Editing a nanobody against a Spirosoma DUF1493 protein

The target is a DUF1493 family protein from Spirosoma, possibly a single domain of it. The site is mostly helical and mixes aromatic and aliphatic side chains with polar and charged ones.

Target sequence: MDELFTRLGQQWDETGFFGLLRDQNLRFDLGEQALEILKEIDFSELDQIPKQYISLLWFIPISMEWQGQRLADRTEKSILHQYIKLQSEILNELERILDVP

Starting nanobody: QVQLQESGGGLVEAGGSLRLSCLGSGLTSSLNLMGWFRQAPGKEREFVASIIWIDGFTNYADSVKGRFTISRDNAKNTVYLQMSSLKPEDTAVYYCAGMLSLRSFVWGQGTQVTVSS

Predicted complex (target, then binder):
């Protein structure tokens, strides 16, 4: 089993960045860890994106967008700005990984 | 400009079936993923099912596998959720969502599904 796949999947667990975010528990330190995992992913030498990664990667954009909308109603502007910055960095890596604009 | 409109919700007895429809207007061919989410009272919104527009690849939450089927009709810009063997825990507002790009999303208004025991 791919170590990166396992580490990425753990981010969706109840102690991972995306898992905790579903409960509106925003942990920027864990978000930086999730970002570093994404930076390690490189499919540029493969003919196709591995299918097991698709389900973990394709839900990140919509999950962060949904949770960001929930945060906007109850979070200070500076914290929301930091969240949007992290979101943008994560999406930049996804654009690279998925070879999309 | 892009809008999603859900329909097909309602009250149904446990074990029954419903089909939800999500009609898109103002859509372009650039949608990469469409799907269904739901939110039960007092719970967070959760993923139900998705379909990748270009190749038809589907994905389901474990709680609905084998009971729900997502499908699309490209000519009608419509995504369907066929729900079978419904349980009271499936009671929720169901939302259709579309990913226009990694950074751009559209959500419907939601349709209520209530499953009575």

All structures and binding outcomes here are computational estimates, and none has been measured. Numbering is sequential along each chain and follows no antibody scheme.

At the start, the nanobody's CDR1 lies against target W58, CDR2 against target F59, and the framework against target F59, I62 and W66. CDR3 reaches from target W58 to V100. Each mutant is made from, and compared with, the baseline, meaning the best design so far. Edits always refer to the binder.

The first mutant, D55->N in CDR2, ranks about the same as the start. The aspartate has no steady contact, and its neutral counterpart only grazes target K51 and I54. Binder I52 gains a contact with target I54, to no evident benefit, and the baseline stays.

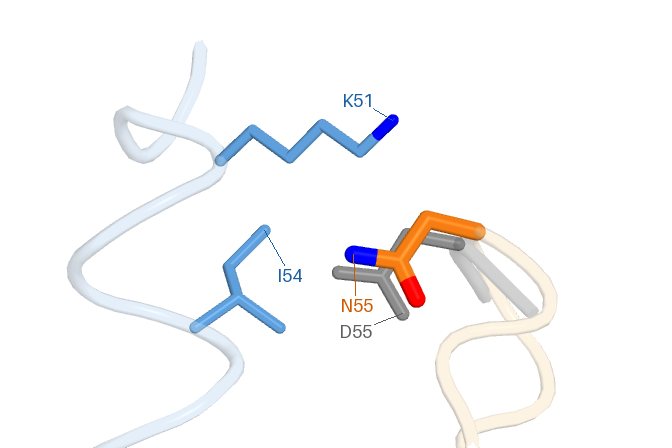
D55->N near target K51 and I54, with the old side chain in gray, the new one in orange and target residues in blue. These views use one predicted model apiece and draw its polar contacts as dashes; only those that persist from model to model count as bonds in the text.

I54->Y, also in CDR2, leaves predicted binding essentially unchanged. Neither side chain keeps contact with the target, so the ring probably has nothing to work with. The edit is not kept.

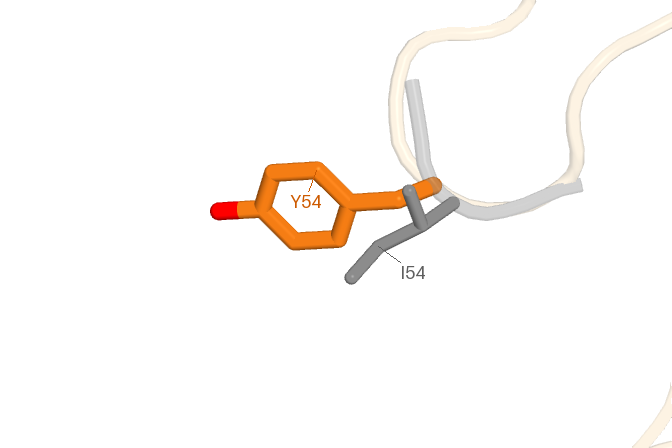
I54->Y, with no target residue close enough to draw.

N59->K in CDR2 gives a better predicted binder and becomes the baseline. Both residues rest on target F59, while binder I52 and D55 now meet target I54. Lysine's long chain and positive charge may suit the aromatic ring better than a short amide does.

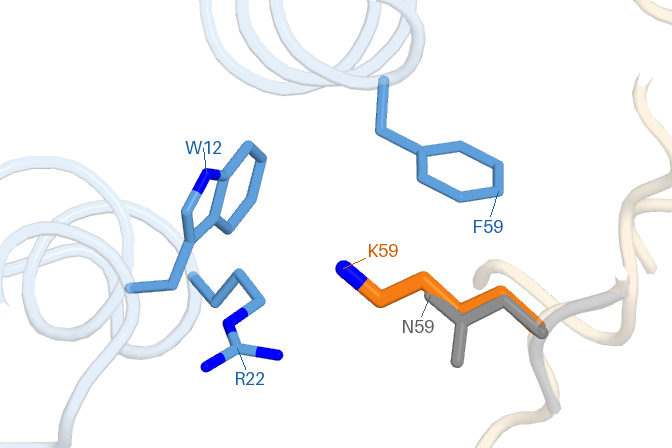
N59->K with target W12, R22 and F59.

With I52->S in CDR2, the modelled interaction gets weaker. Isoleucine touches target I54 and W58, whereas serine reaches only W58. A small polar group likely covers this hydrophobic surface less well, and isoleucine stays.

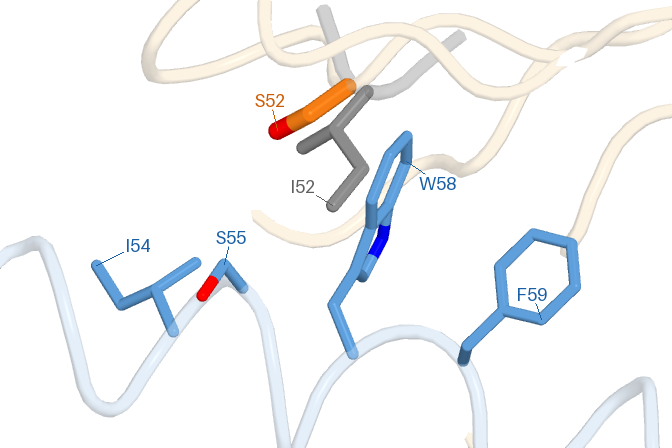
I52->S with target I54, S55, W58 and F59.

The CDR3 double mutant L102->E and R103->V ranks far worse. In the baseline, binder L102 sits among target W58, P61, L94, E95, L98 and V100. Binder R103 lies on target L91, hydrogen-bonds to N92 and forms a salt bridge with E95. The mutant cannot be placed reliably, so its contacts are unknown. Putting an acid in a largely nonpolar pocket and removing the salt bridge could both hurt, but their effects cannot be separated.

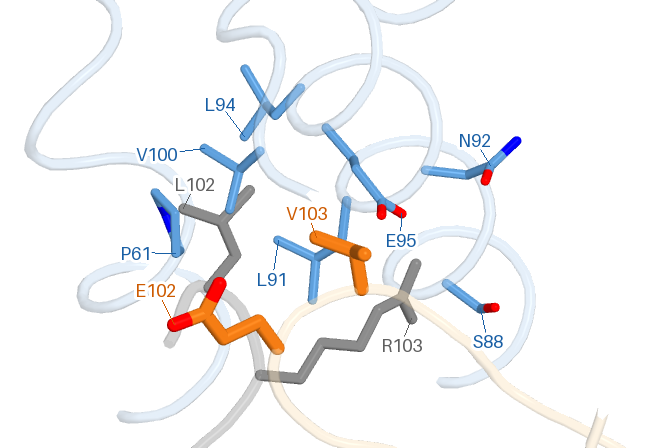
L102->E and R103->V with target P61, S88, L91, N92, L94, E95 and V100.

D55->N together with A97->L is predicted to bind better, and both edits join N59->K in the baseline. At the base of CDR3, leucine reaches target I62, where alanine has no steady contact. Binder position 55 loosens its touch on target I54. Since D55->N alone makes little difference in the starting design, the added hydrophobic contact is the likelier cause, though A97->L is not tested alone.

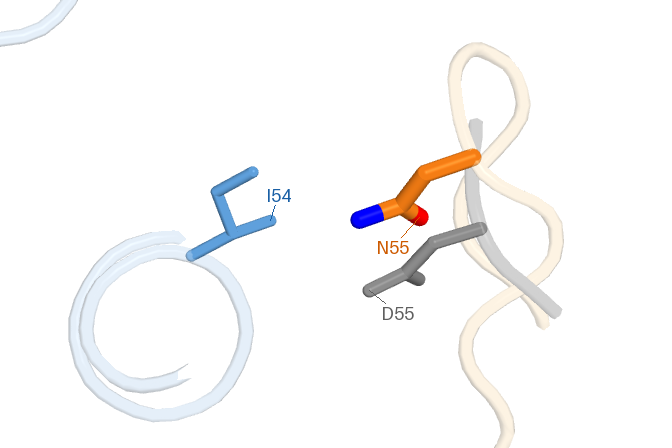
D55->N beside target I54.

F105->T in CDR3 is a poorer predicted binder. The ring spans target P61, I62 and E65, but threonine keeps only E65. Binder I52 also loses target I54, and binder M99 loses target W58. A new hydrogen bond from binder R103 to the backbone of target S88 apparently cannot make up for the lost packing.

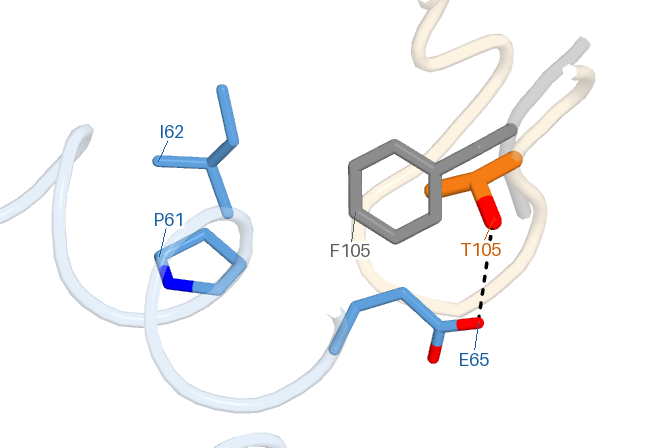
F105->T with target P61, I62 and E65.

R103->Y ranks worse than the baseline. Arginine here hydrogen-bonds to target S88 and N92, lies along L91 and pairs with E95. Tyrosine still rests on target L91 and hydrogen-bonds to E95 and the backbone of L91 and N92. These neutral bonds seem an incomplete substitute for the salt bridge and the bond to S88.

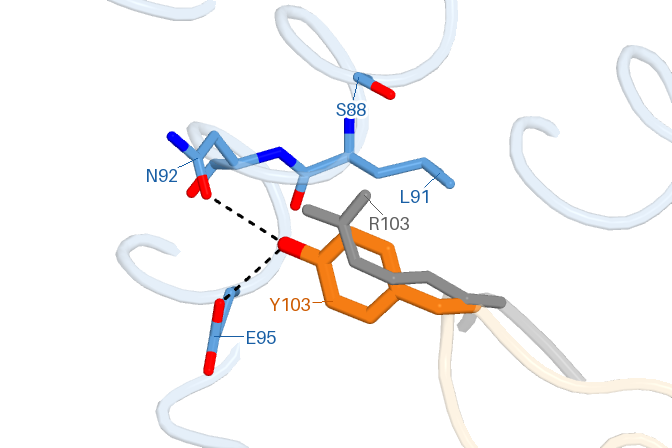
R103->Y with target S88, L91, N92 and E95.

The CDR2 mutant F57->R is predicted to bind worse. Phenylalanine sits against target S55, while arginine only brushes target S55 and K51. Looser packing is a plausible cause, and a positive charge near that lysine may add to it.

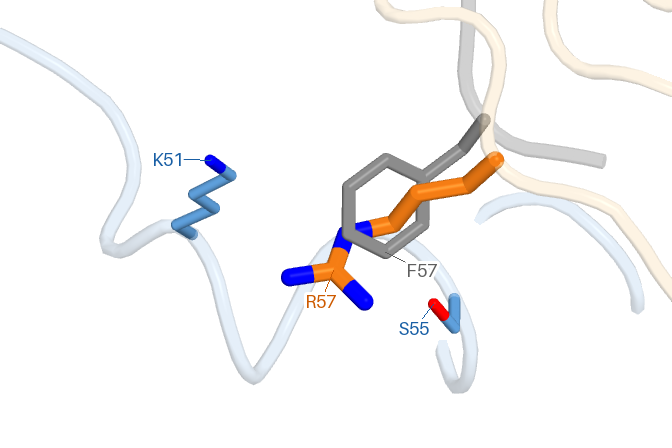
F57->R with target K51 and S55.

R103->N makes the modelled interaction much weaker. Asparagine retains contact with target L91 but loses the hydrogen bonds to S88 and N92 and the salt bridge to E95. Tyrosine keeps some polar bonds and costs less, which suggests that both reach and charge matter here.

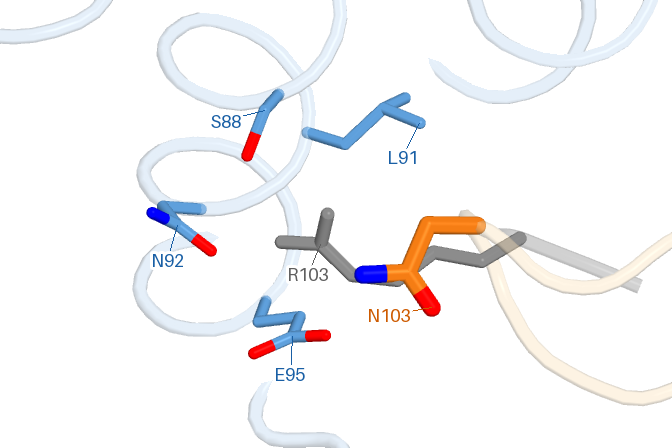
R103->N with target S88, L91, N92 and E95.

F105->L ranks worse, so phenylalanine stays. Like threonine, leucine holds on to target E65 and loses P61 and I62. Binder E44 gains contact with target R70, and binder R103 bonds to the backbone of target S88, without rescuing the mutant. Hydrophobicity alone appears insufficient, and the breadth of the ring probably matters.

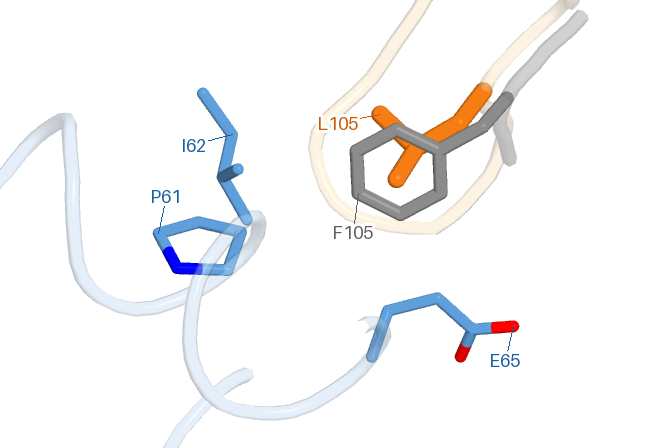
F105->L with target P61, I62 and E65.

L102->G yields a poorer predicted binder. Glycine vacates the pocket that leucine fills, leaving just a faint contact with target E95. The nanobody shifts: its N32 and M99 lose target W58 and its I52 loses target I54, while its L33 picks up W58 and its R103 settles against N92 and E95. The leucine thus seems to help hold the whole pose.

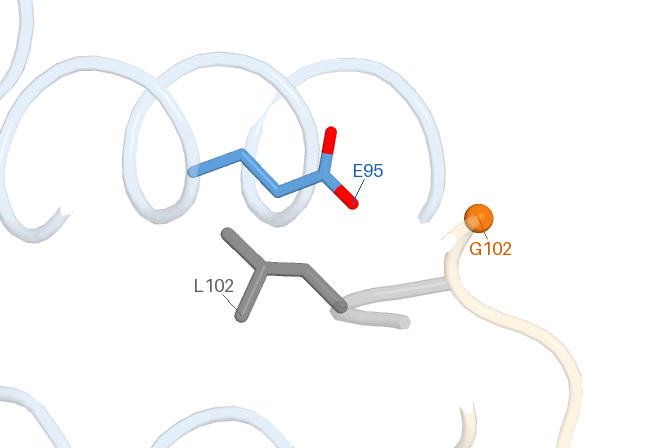
L102->G beside target E95.

Combining K59->L with L102->R gives a far poorer predicted binder. No dependable pose emerges to compare with lysine on target F59 and leucine in its pocket. A charged side chain may again be unwelcome among target P61, L94, L98 and V100, but the mutant also gives up the helpful lysine, so neither edit takes the blame alone.

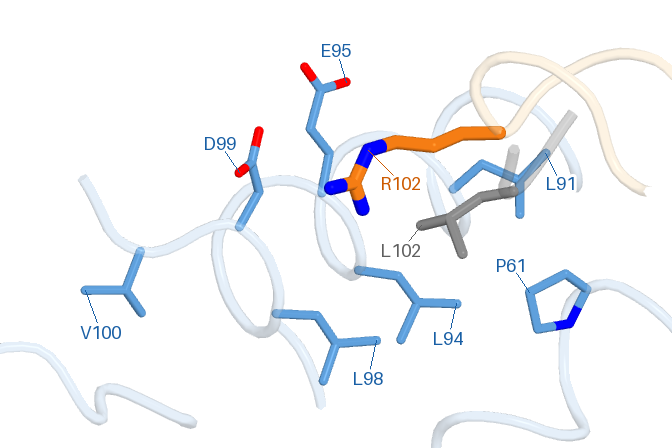
L102->R with target P61, L91, L94, E95, L98, D99 and V100.

K59->R plus R103->L is predicted to bind much worse, and its placement is too uncertain to read contacts from. Leucine cannot reproduce arginine's polar bonds to target S88, N92 and E95, which fits the other edits at that position. K59->R preserves the charge of the residue on target F59, but its own effect is unknown.

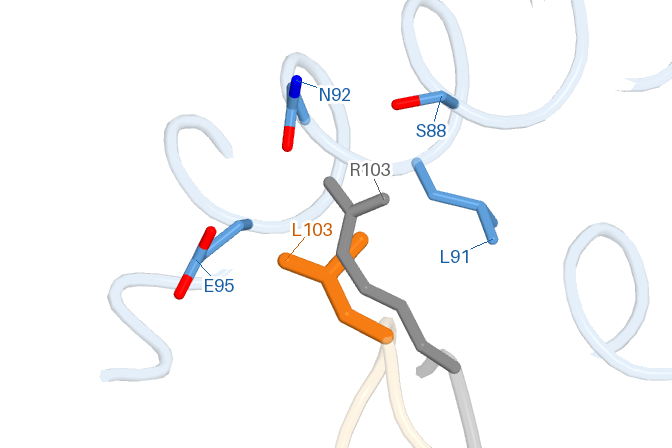
R103->L with target S88, L91, N92 and E95.

L33->R in CDR1 ranks far worse. Leucine touches target I62 in the baseline, and arginine touches both I62 and W58, so the contacts alone do not explain the drop. One possibility is the cost of burying a charge between hydrophobic residues.

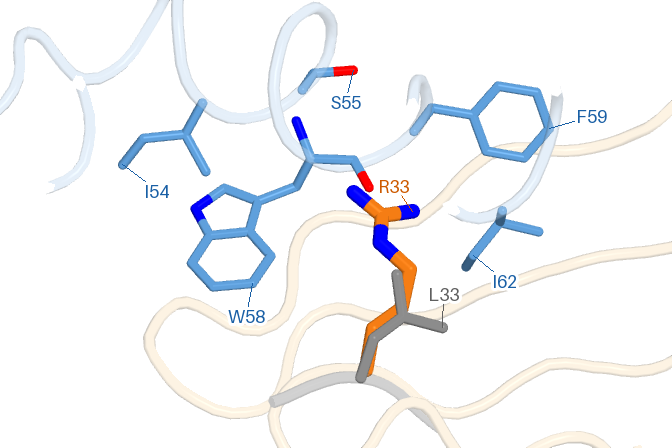
L33->R with target I54, S55, W58, F59 and I62.

With N32->L in CDR1, the modelled interaction gets much stronger, and the edit is kept. Both side chains lie on target W58, and binder I52 loses its contact with target I54, so no new partner accounts for the gain. Leucine probably matches the tryptophan's nonpolar face better than an amide that must shed water to sit there.

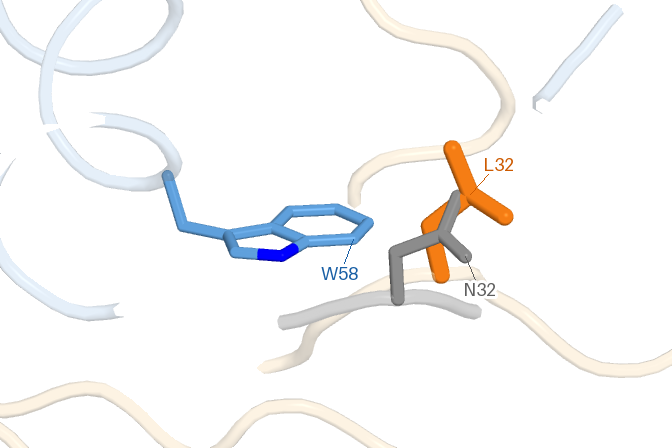
N32->L beside target W58.

The best design overall carries N32->L, D55->N, N59->K and A97->L. It ranks far better than the start, and its interface is predicted with confidence.

Final nanobody: QVQLQESGGGLVEAGGSLRLSCLGSGLTSSLLLMGWFRQAPGKEREFVASIIWINGFTKYADSVKGRFTISRDNAKNTVYLQMSSLKPEDTAVYYCLGMLSLRSFVWGQGTQVTVSS

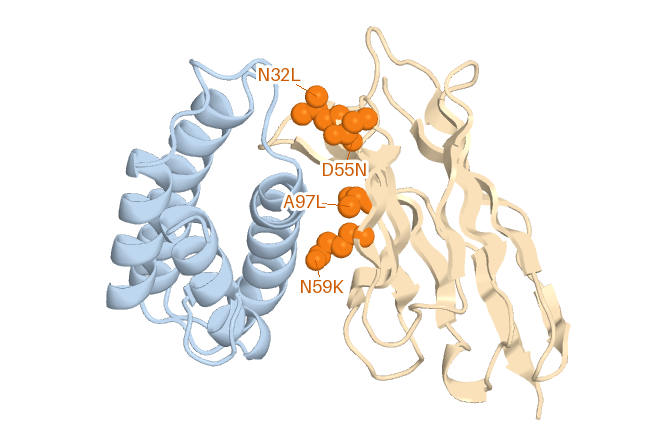
The final complex, with the target in pale blue, the binder in pale orange and side chains that differ from the start as orange spheres.

For this target, the predictions favor a binder that covers target W58, P61 and I62 with hydrophobic side chains: leucine at binder positions 32 and 33, isoleucine at 52 and a phenylalanine ring at 105. Leucine at 102 fills the neighboring pocket, and phenylalanine at 57 rests on target I54 and S55. Leucine at 97 may help, although it has no steady contact in the final model.

Positive charge is favored at specific spots: binder R103 for target S88, N92 and E95, and binder K59, which lies on target F59 and ends up hydrogen-bonded to target S55. The final model also has binder M99, F37 and F47 on the hydrophobic surface and binder E44 paired with target R70 and R74, though no edit tests these. The predictions argue against shrinking binder positions 52, 102 or 105, replacing R103 with a neutral residue, and placing arginine at 33 or 57. A charge at 102 also looks unfavorable, but that evidence comes only from double mutants.